The target, a BetR N-terminal domain-containing transcription regulator from Nocardioidaceae, has the sequence: MLVGMNTFHAAAEAVAGEVRAEMARQRKTQAELATILGTTTATAGRRLDGSVPFDVVELCMVAGWLGTSPDRFTATLPTVAAS

The starting design, an 81-residue minibinder, has the sequence: SRERRRLIEELIEVLEEELKKVSGEAAKVIREFIKQLRKYKGKSKKAVIRMMGKHAKKVQNAGLTDLALEVAGYVVEIAPA

The predicted pose of the binder on its target:
Amino acid sequence: MLVGMNTFHAAAEAVAGEVRAEMARQRKTQAELATILGTTTATAGRRLDGSVPFDVVELCMVAGWLGTSPDRFTATLPTVAAS
Amino acid sequence: SRERRRLIEELIEVLEEELKKVSGEAAKVIREFIKQLRKYKGKSKKAVIRMMGKHAKKVQNAGLTDLALEVAGYVVEIAPA
Repeated sequence: MLVGMNTFHAAAEAVAGEVRAEMARQRKTQAELATILGTTTATAGRRLDGSVPFDVVELCMVAGWLGTSPDRFTATLPTVAAS
Repeated sequence: SRERRRLIEELIEVLEEELKKVSGEAAKVIREFIKQLRKYKGKSKKAVIRMMGKHAKKVQNAGLTDLALEVAGYVVEIAPA
């Protein structure tokens, strides 16, 4: 199975959508996300709108902050290095 | 708290071991992270988490993704409270 560049953009938007949904459920703010990621609210905003993808380290920190598994946010992503 | 300080000290030991294995930019990143961890031992939980998240990203950008994931584990241990 091959992963292309368009897959990465769709994945970034899908992950951002899942993170936004969970934050909305828990009433978490963009400013709080910026703190967890160690960045500015503007940079956190670019993650949340999907224009810059969350990386795996960022997702682990977000998952821990939200009390869930990183797998929750990546469930729809294609597997890159199966087997 | 005393548990947060212990976790920070444990992470410093992990970073010092990794520092023995790397050179160049990766080593510079690790040295700076250790310095910040020592500086932040007495700071608030929010300040420590913000600093650790920033440096986890820097470690990852230096090509040390396994180490960065380990740092994220420490963030998770500290963050829920």

The site comprises the target's helical residues Ala34 to Leu37, Val56 to Glu58, Cys60, Met61, Gly64 and Trp65, with Gly38, Thr39 and Asp55 in loops. From the binder's third helix, Lys46, Ile49 and Gln60 meet target Thr35, Ile36 and Val57, respectively, while Lys57 forms salt bridges with target Asp55 and Glu58 and lies near the like-charged Arg47. From the fourth helix, Leu69 rests on target Val56 and Val57, Val75 on Met61, and Val76 on Gly64.

All structures and binding effects described here are computed, and none has been measured. Each trial alters the template, the best design so far, and is compared with it.

In the first trial, p.Lys54Asn/p.Leu69Trp, predicted affinity is lower. In the template, Lys54 grazes target Leu37 and Gly38, and Leu69 covers the target's two valines. The variant cannot be placed reliably. A bulky indole may crowd the valines, but the two substitutions cannot be judged separately.

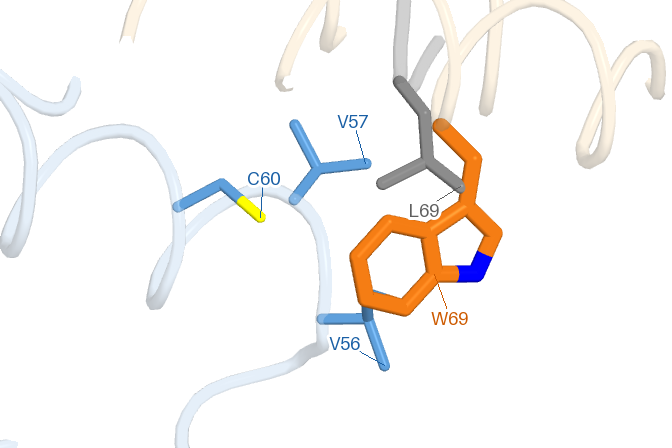
Position 69 in p.Leu69Trp beside target Val56, Val57 and Cys60, with the old side chain gray, the new one orange and target residues blue. The close-ups each come from a single predicted structure, whose polar contacts are dashed; the discussion ignores those that don't recur across predictions.

The substitution p.Lys54His is predicted to be harmless but brings no gain. Histidine, like lysine, only skims target Leu37 and Gly38, suggesting that little depends on this side chain. Contact with target Thr35 passes from binder Lys46 to Ile49, and Leu69 reaches target Cys60. The template is retained.

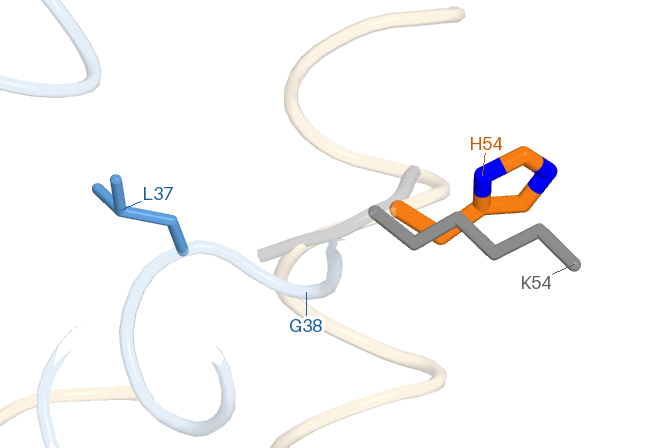
The substitution p.Lys54His beside target Leu37 and Gly38.

The pair p.Arg50Tyr/p.Ala68Tyr comes out behind in the prediction. Binder Arg50 originally brushes target Thr35 and Gly38, and Ala68 brushes Val57. With aromatic rings at both margins, no dependable binding arrangement emerges, and either ring could be responsible.

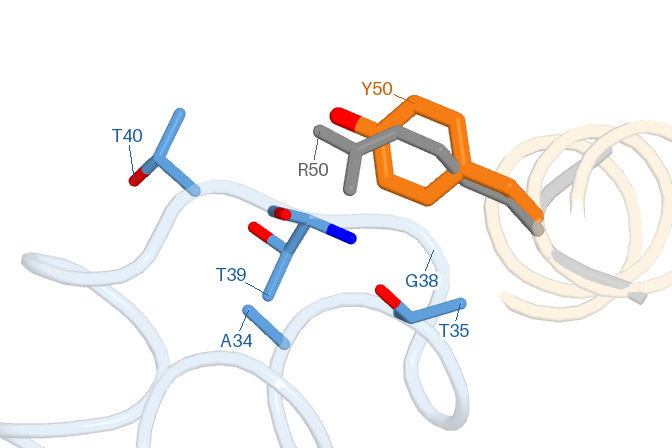
The substitution p.Arg50Tyr, overlaid on the template's pose, near target Thr35, Gly38 and Thr39.

On its own, p.Ala68Val is expected to reduce affinity. The light contact between the binder's alanine and target Val57 gives way to an uncertain placement of the binder. Space may be limited here, and valine's branched side chain also suits a helix less well.

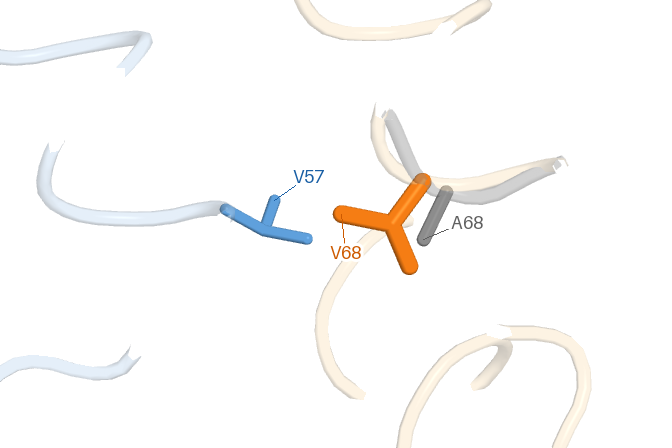
The substitution p.Ala68Val, overlaid on the template's pose, beside target Val57.

With p.Glu16Lys/p.Ala72Val, predicted affinity is essentially unchanged. Binder position 16, in the first helix, makes no lasting target contact with either charge. At position 72, a glancing approach to target Val57, Cys60 and Met61 becomes firmer packing against the latter two. However, binder Val75 loses Met61 and Leu69 trades Val56 for Cys60, so contact seems merely redistributed. Neither substitution is kept.

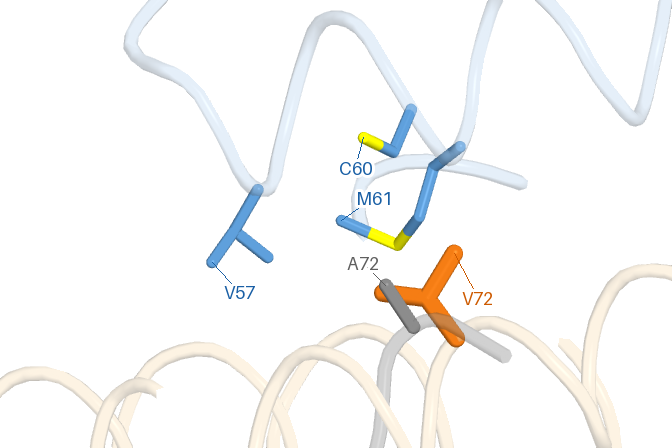
The substitution p.Ala72Val among target Val57, Cys60 and Met61.

The substitution p.Val76Leu is predicted to be tolerated, without advantage. The longer side chain keeps valine's contact with target Gly64 and extends to Trp65. This added nonpolar contact does not translate into a predicted gain, and the template stands.

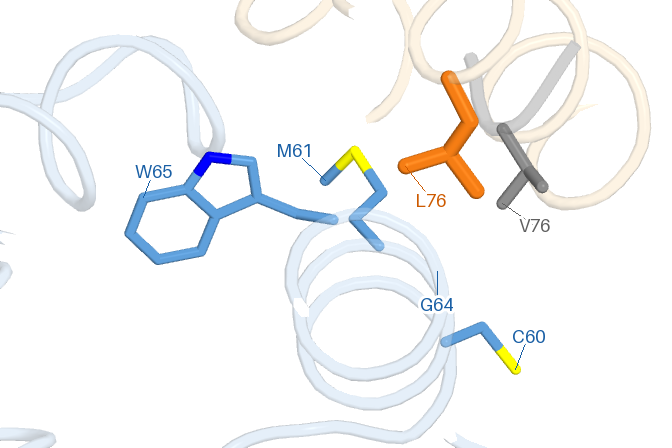
The substitution p.Val76Leu near target Met61, Gly64 and Trp65.

For p.Val76Gly, predicted affinity is much higher. Glycine makes only faint contact with target Gly64 and Trp65, but binder Pro80 now lies against Trp65, Ile49 gains target Thr35, and Lys57 is no longer near target Arg47. Removing the side chain plausibly lets the helix settle against the target in a way that neither valine nor leucine allows. This variant becomes the template.

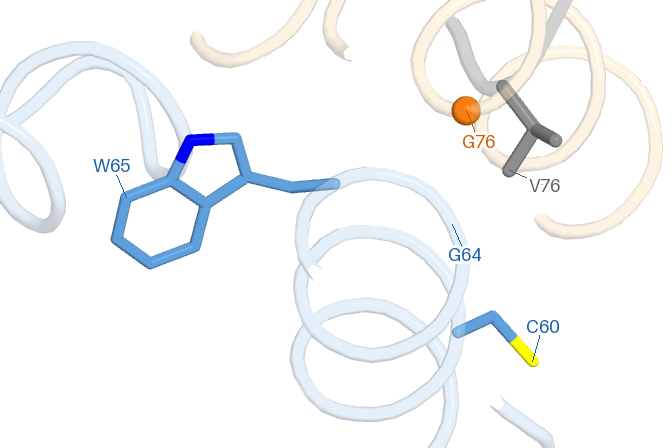
The substitution p.Val76Gly opposite target Cys60, Gly64 and Trp65.

The substitution p.Leu69Phe is predicted to be harmful. Phenylalanine meets the same target residues as leucine does in this template, Val56, Val57 and Cys60, and binder Ala56 gains target Met61. The contacts do not explain the decline, although a rigid ring may fit this patch less well.

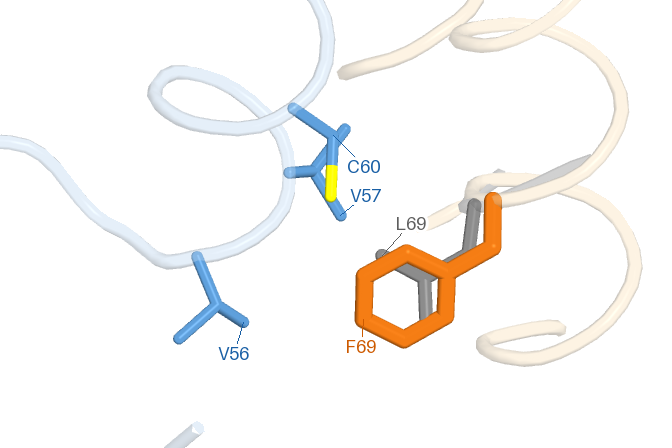
The substitution p.Leu69Phe against target Val56, Val57 and Cys60.

Next, p.Val75Ile comes out behind in the prediction. Both side chains lie against target Met61, but binder Pro80 loses its contact with target Trp65. The extra carbon may nudge the end of the fourth helix away.

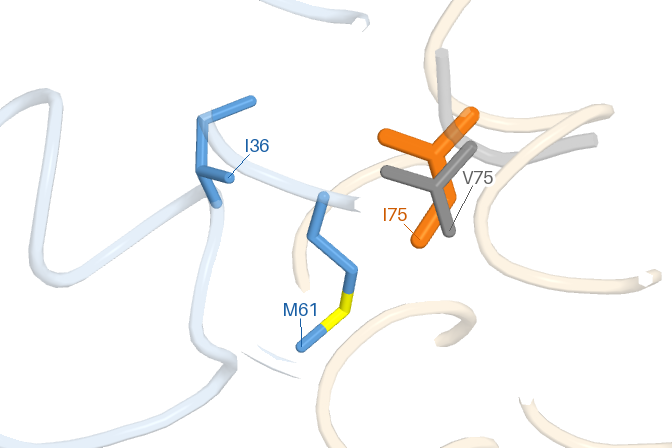
The substitution p.Val75Ile near target Ile36 and Met61.

The substitution p.Leu69Ala is expected to reduce affinity sharply. Where leucine spans target Val56, Val57 and Cys60, alanine scarcely reaches Val57. Together with the phenylalanine result, this suggests that the patch needs nonpolar cover of about leucine's size and shape.

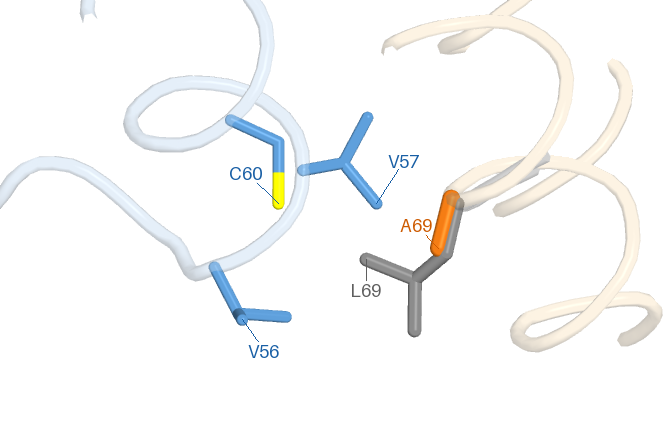
The substitution p.Leu69Ala facing target Val56, Val57 and Cys60.

The combination p.Gly76Asn/p.Pro80Ser is predicted to be severely damaging. It places a polar side chain where binder Gly76 approaches target Gly64 and Trp65, and removes the proline that rests on Trp65. The resulting complex cannot be modelled with confidence. Restoring a side chain at position 76 is a plausible cause, though the serine may contribute.

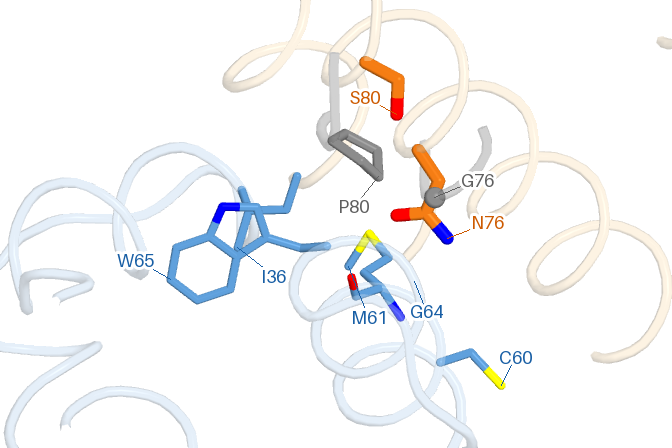
The pair p.Gly76Asn/p.Pro80Ser near target Met61, Gly64 and Trp65.

The pair p.Gly53Ala/p.Pro80Asn comes out ahead in the prediction. Binder Gly53 only skirts target Ile36 to Gly38 and Met61, whereas alanine fits against Leu37 and Met61, and neighbouring binder Lys54 gains target Gly38. Asn80 replaces proline's contact with target Trp65 by hydrogen bonds to the backbone of Gly64 and Trp65. Both the helix-favouring methyl group and the new polar contacts could help, and the two substitutions are carried forward together.

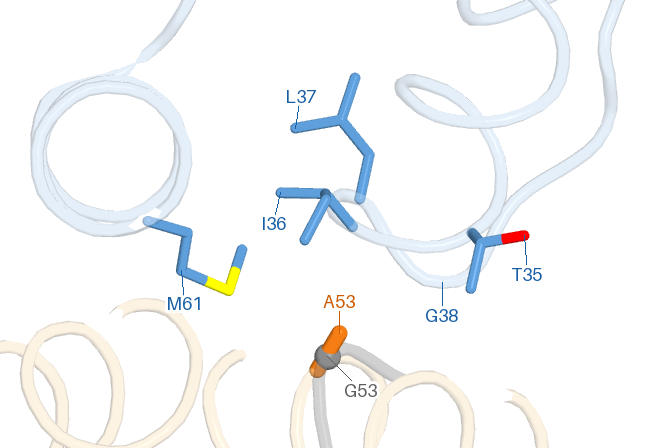
The substitution p.Gly53Ala near target Ile36, Leu37, Gly38 and Met61.

With p.Lys46Ile, predicted affinity is lower. Lysine lies along target Thr35, which the shorter isoleucine hardly reaches. Binder Asn80 also loses its hydrogen bonds to the target backbone, hinting at a shift that extends across the interface.

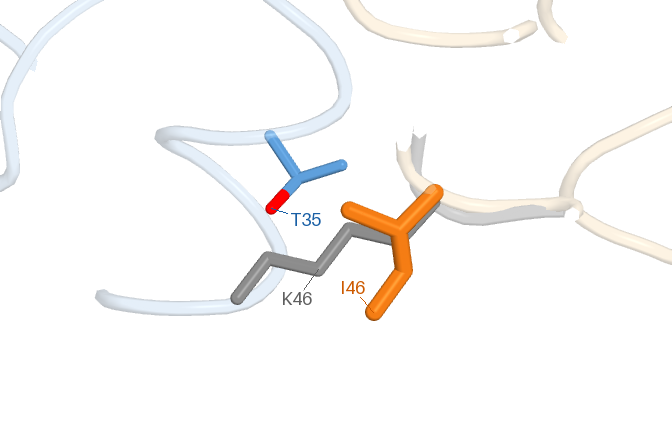
The substitution p.Lys46Ile beside target Thr35.

The pair p.Ile78Val/p.Ala79Ser is expected to enhance affinity. Binder position 78 has no persistent target contact before or after. Ala79 sits against target Trp65, whereas serine only grazes Ile36, Gly64 and Trp65, and binder Asn80 loses its bond to the Trp65 backbone. These contacts do not account for the gain, nor can it be assigned to either substitution. Both enter the template.

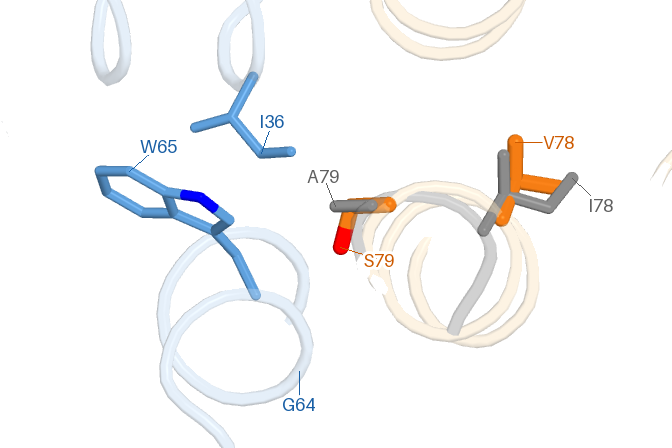
The pair p.Ile78Val/p.Ala79Ser near target Ile36, Gly64 and Trp65.

The substitution p.Gln36Met is predicted to be neutral. Neither side chain at this position in the binder's second helix engages the target steadily. Binder Lys57 picks up a contact with target Val57 to no evident benefit, and glutamine is retained.

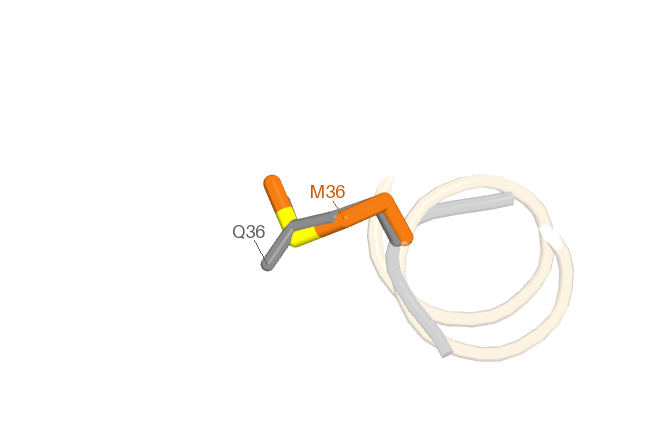
The substitution p.Gln36Met, with no target residue close enough to be drawn.

The pair p.Lys46Tyr/p.Ile49Arg falls far behind in the prediction, despite forming new contacts. Tyrosine rests on target Thr35, which Lys46 only brushes in this template. Arg49 keeps isoleucine's contact with target Ile36 and hydrogen-bonds to Thr35 instead of packing against it, while binder Arg50 loses its packing there. Putting a charge beside nonpolar Ile36 may cost more than the bond returns, but the tyrosine could share responsibility.

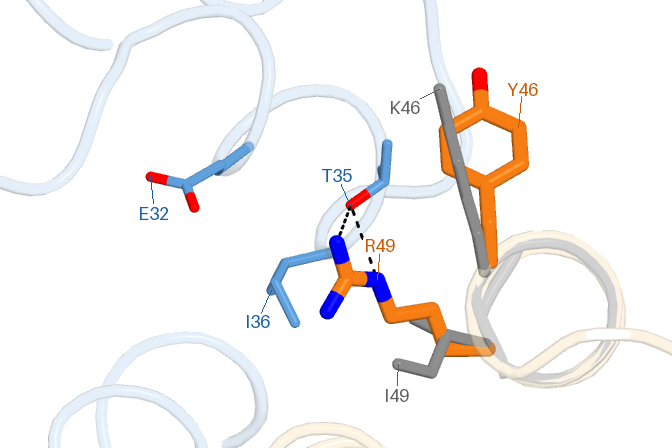
The pair p.Lys46Tyr/p.Ile49Arg near target Glu32, Thr35 and Ile36.

For p.Lys54Arg/p.Tyr74Phe, predicted affinity stays about level. Arginine preserves lysine's contact with target Gly38 and adds a hydrogen bond to its backbone, while binder position 74 remains without steady target contact. A bond at the edge of the site may gain little over one to water. The template is unchanged.

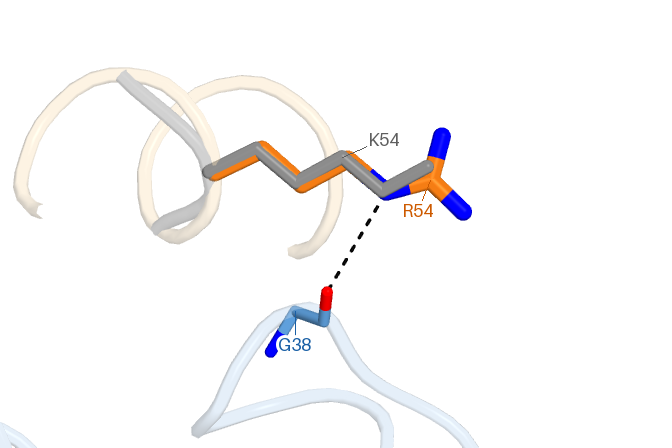
The substitution p.Lys54Arg beside target Gly38.

The best design overall carries p.Gly53Ala/p.Val76Gly/p.Ile78Val/p.Ala79Ser/p.Pro80Asn. It comes out far ahead of the starting design in the prediction, and its interface is modelled with confidence.

Its sequence is: SRERRRLIEELIEVLEEELKKVSGEAAKVIREFIKQLRKYKGKSKKAVIRMMAKHAKKVQNAGLTDLALEVAGYVGEVSNA

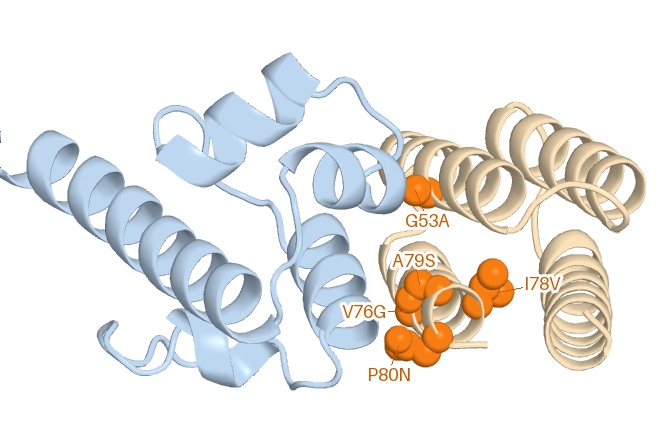
The final complex, with the target pale blue, the binder pale orange and side chains that differ from the start shown as orange spheres.

Against this target, the predictions favor a closely fitted, largely nonpolar face. Binder Leu69 covers target Val56 and Val57, Ile49 meets Thr35 and Ile36, and Ala53, Ala72 and Val75 surround Met61. Glycine is preferred at binder position 76, opposite target Gly64, and alanine over valine at 68. Around this core, binder Lys57 pairs with target Asp55 and Glu58, Gln60 lies against Val57, and Arg50 and Asn80 hydrogen-bond to the backbone of Thr39 and Gly64, respectively. These polar contacts are present in the model, but their individual worth is not established. Likewise, Ala53 with Asn80, and Val78 with Ser79, are supported only as pairs, while position 54 accepts lysine, histidine or arginine.

The predictions argue against alanine or an aromatic ring at binder position 69, isoleucine at 46 or 75, and tyrosine at 46 combined with arginine at 49. They favor side chains that let both helices seat closely over those that simply add contact.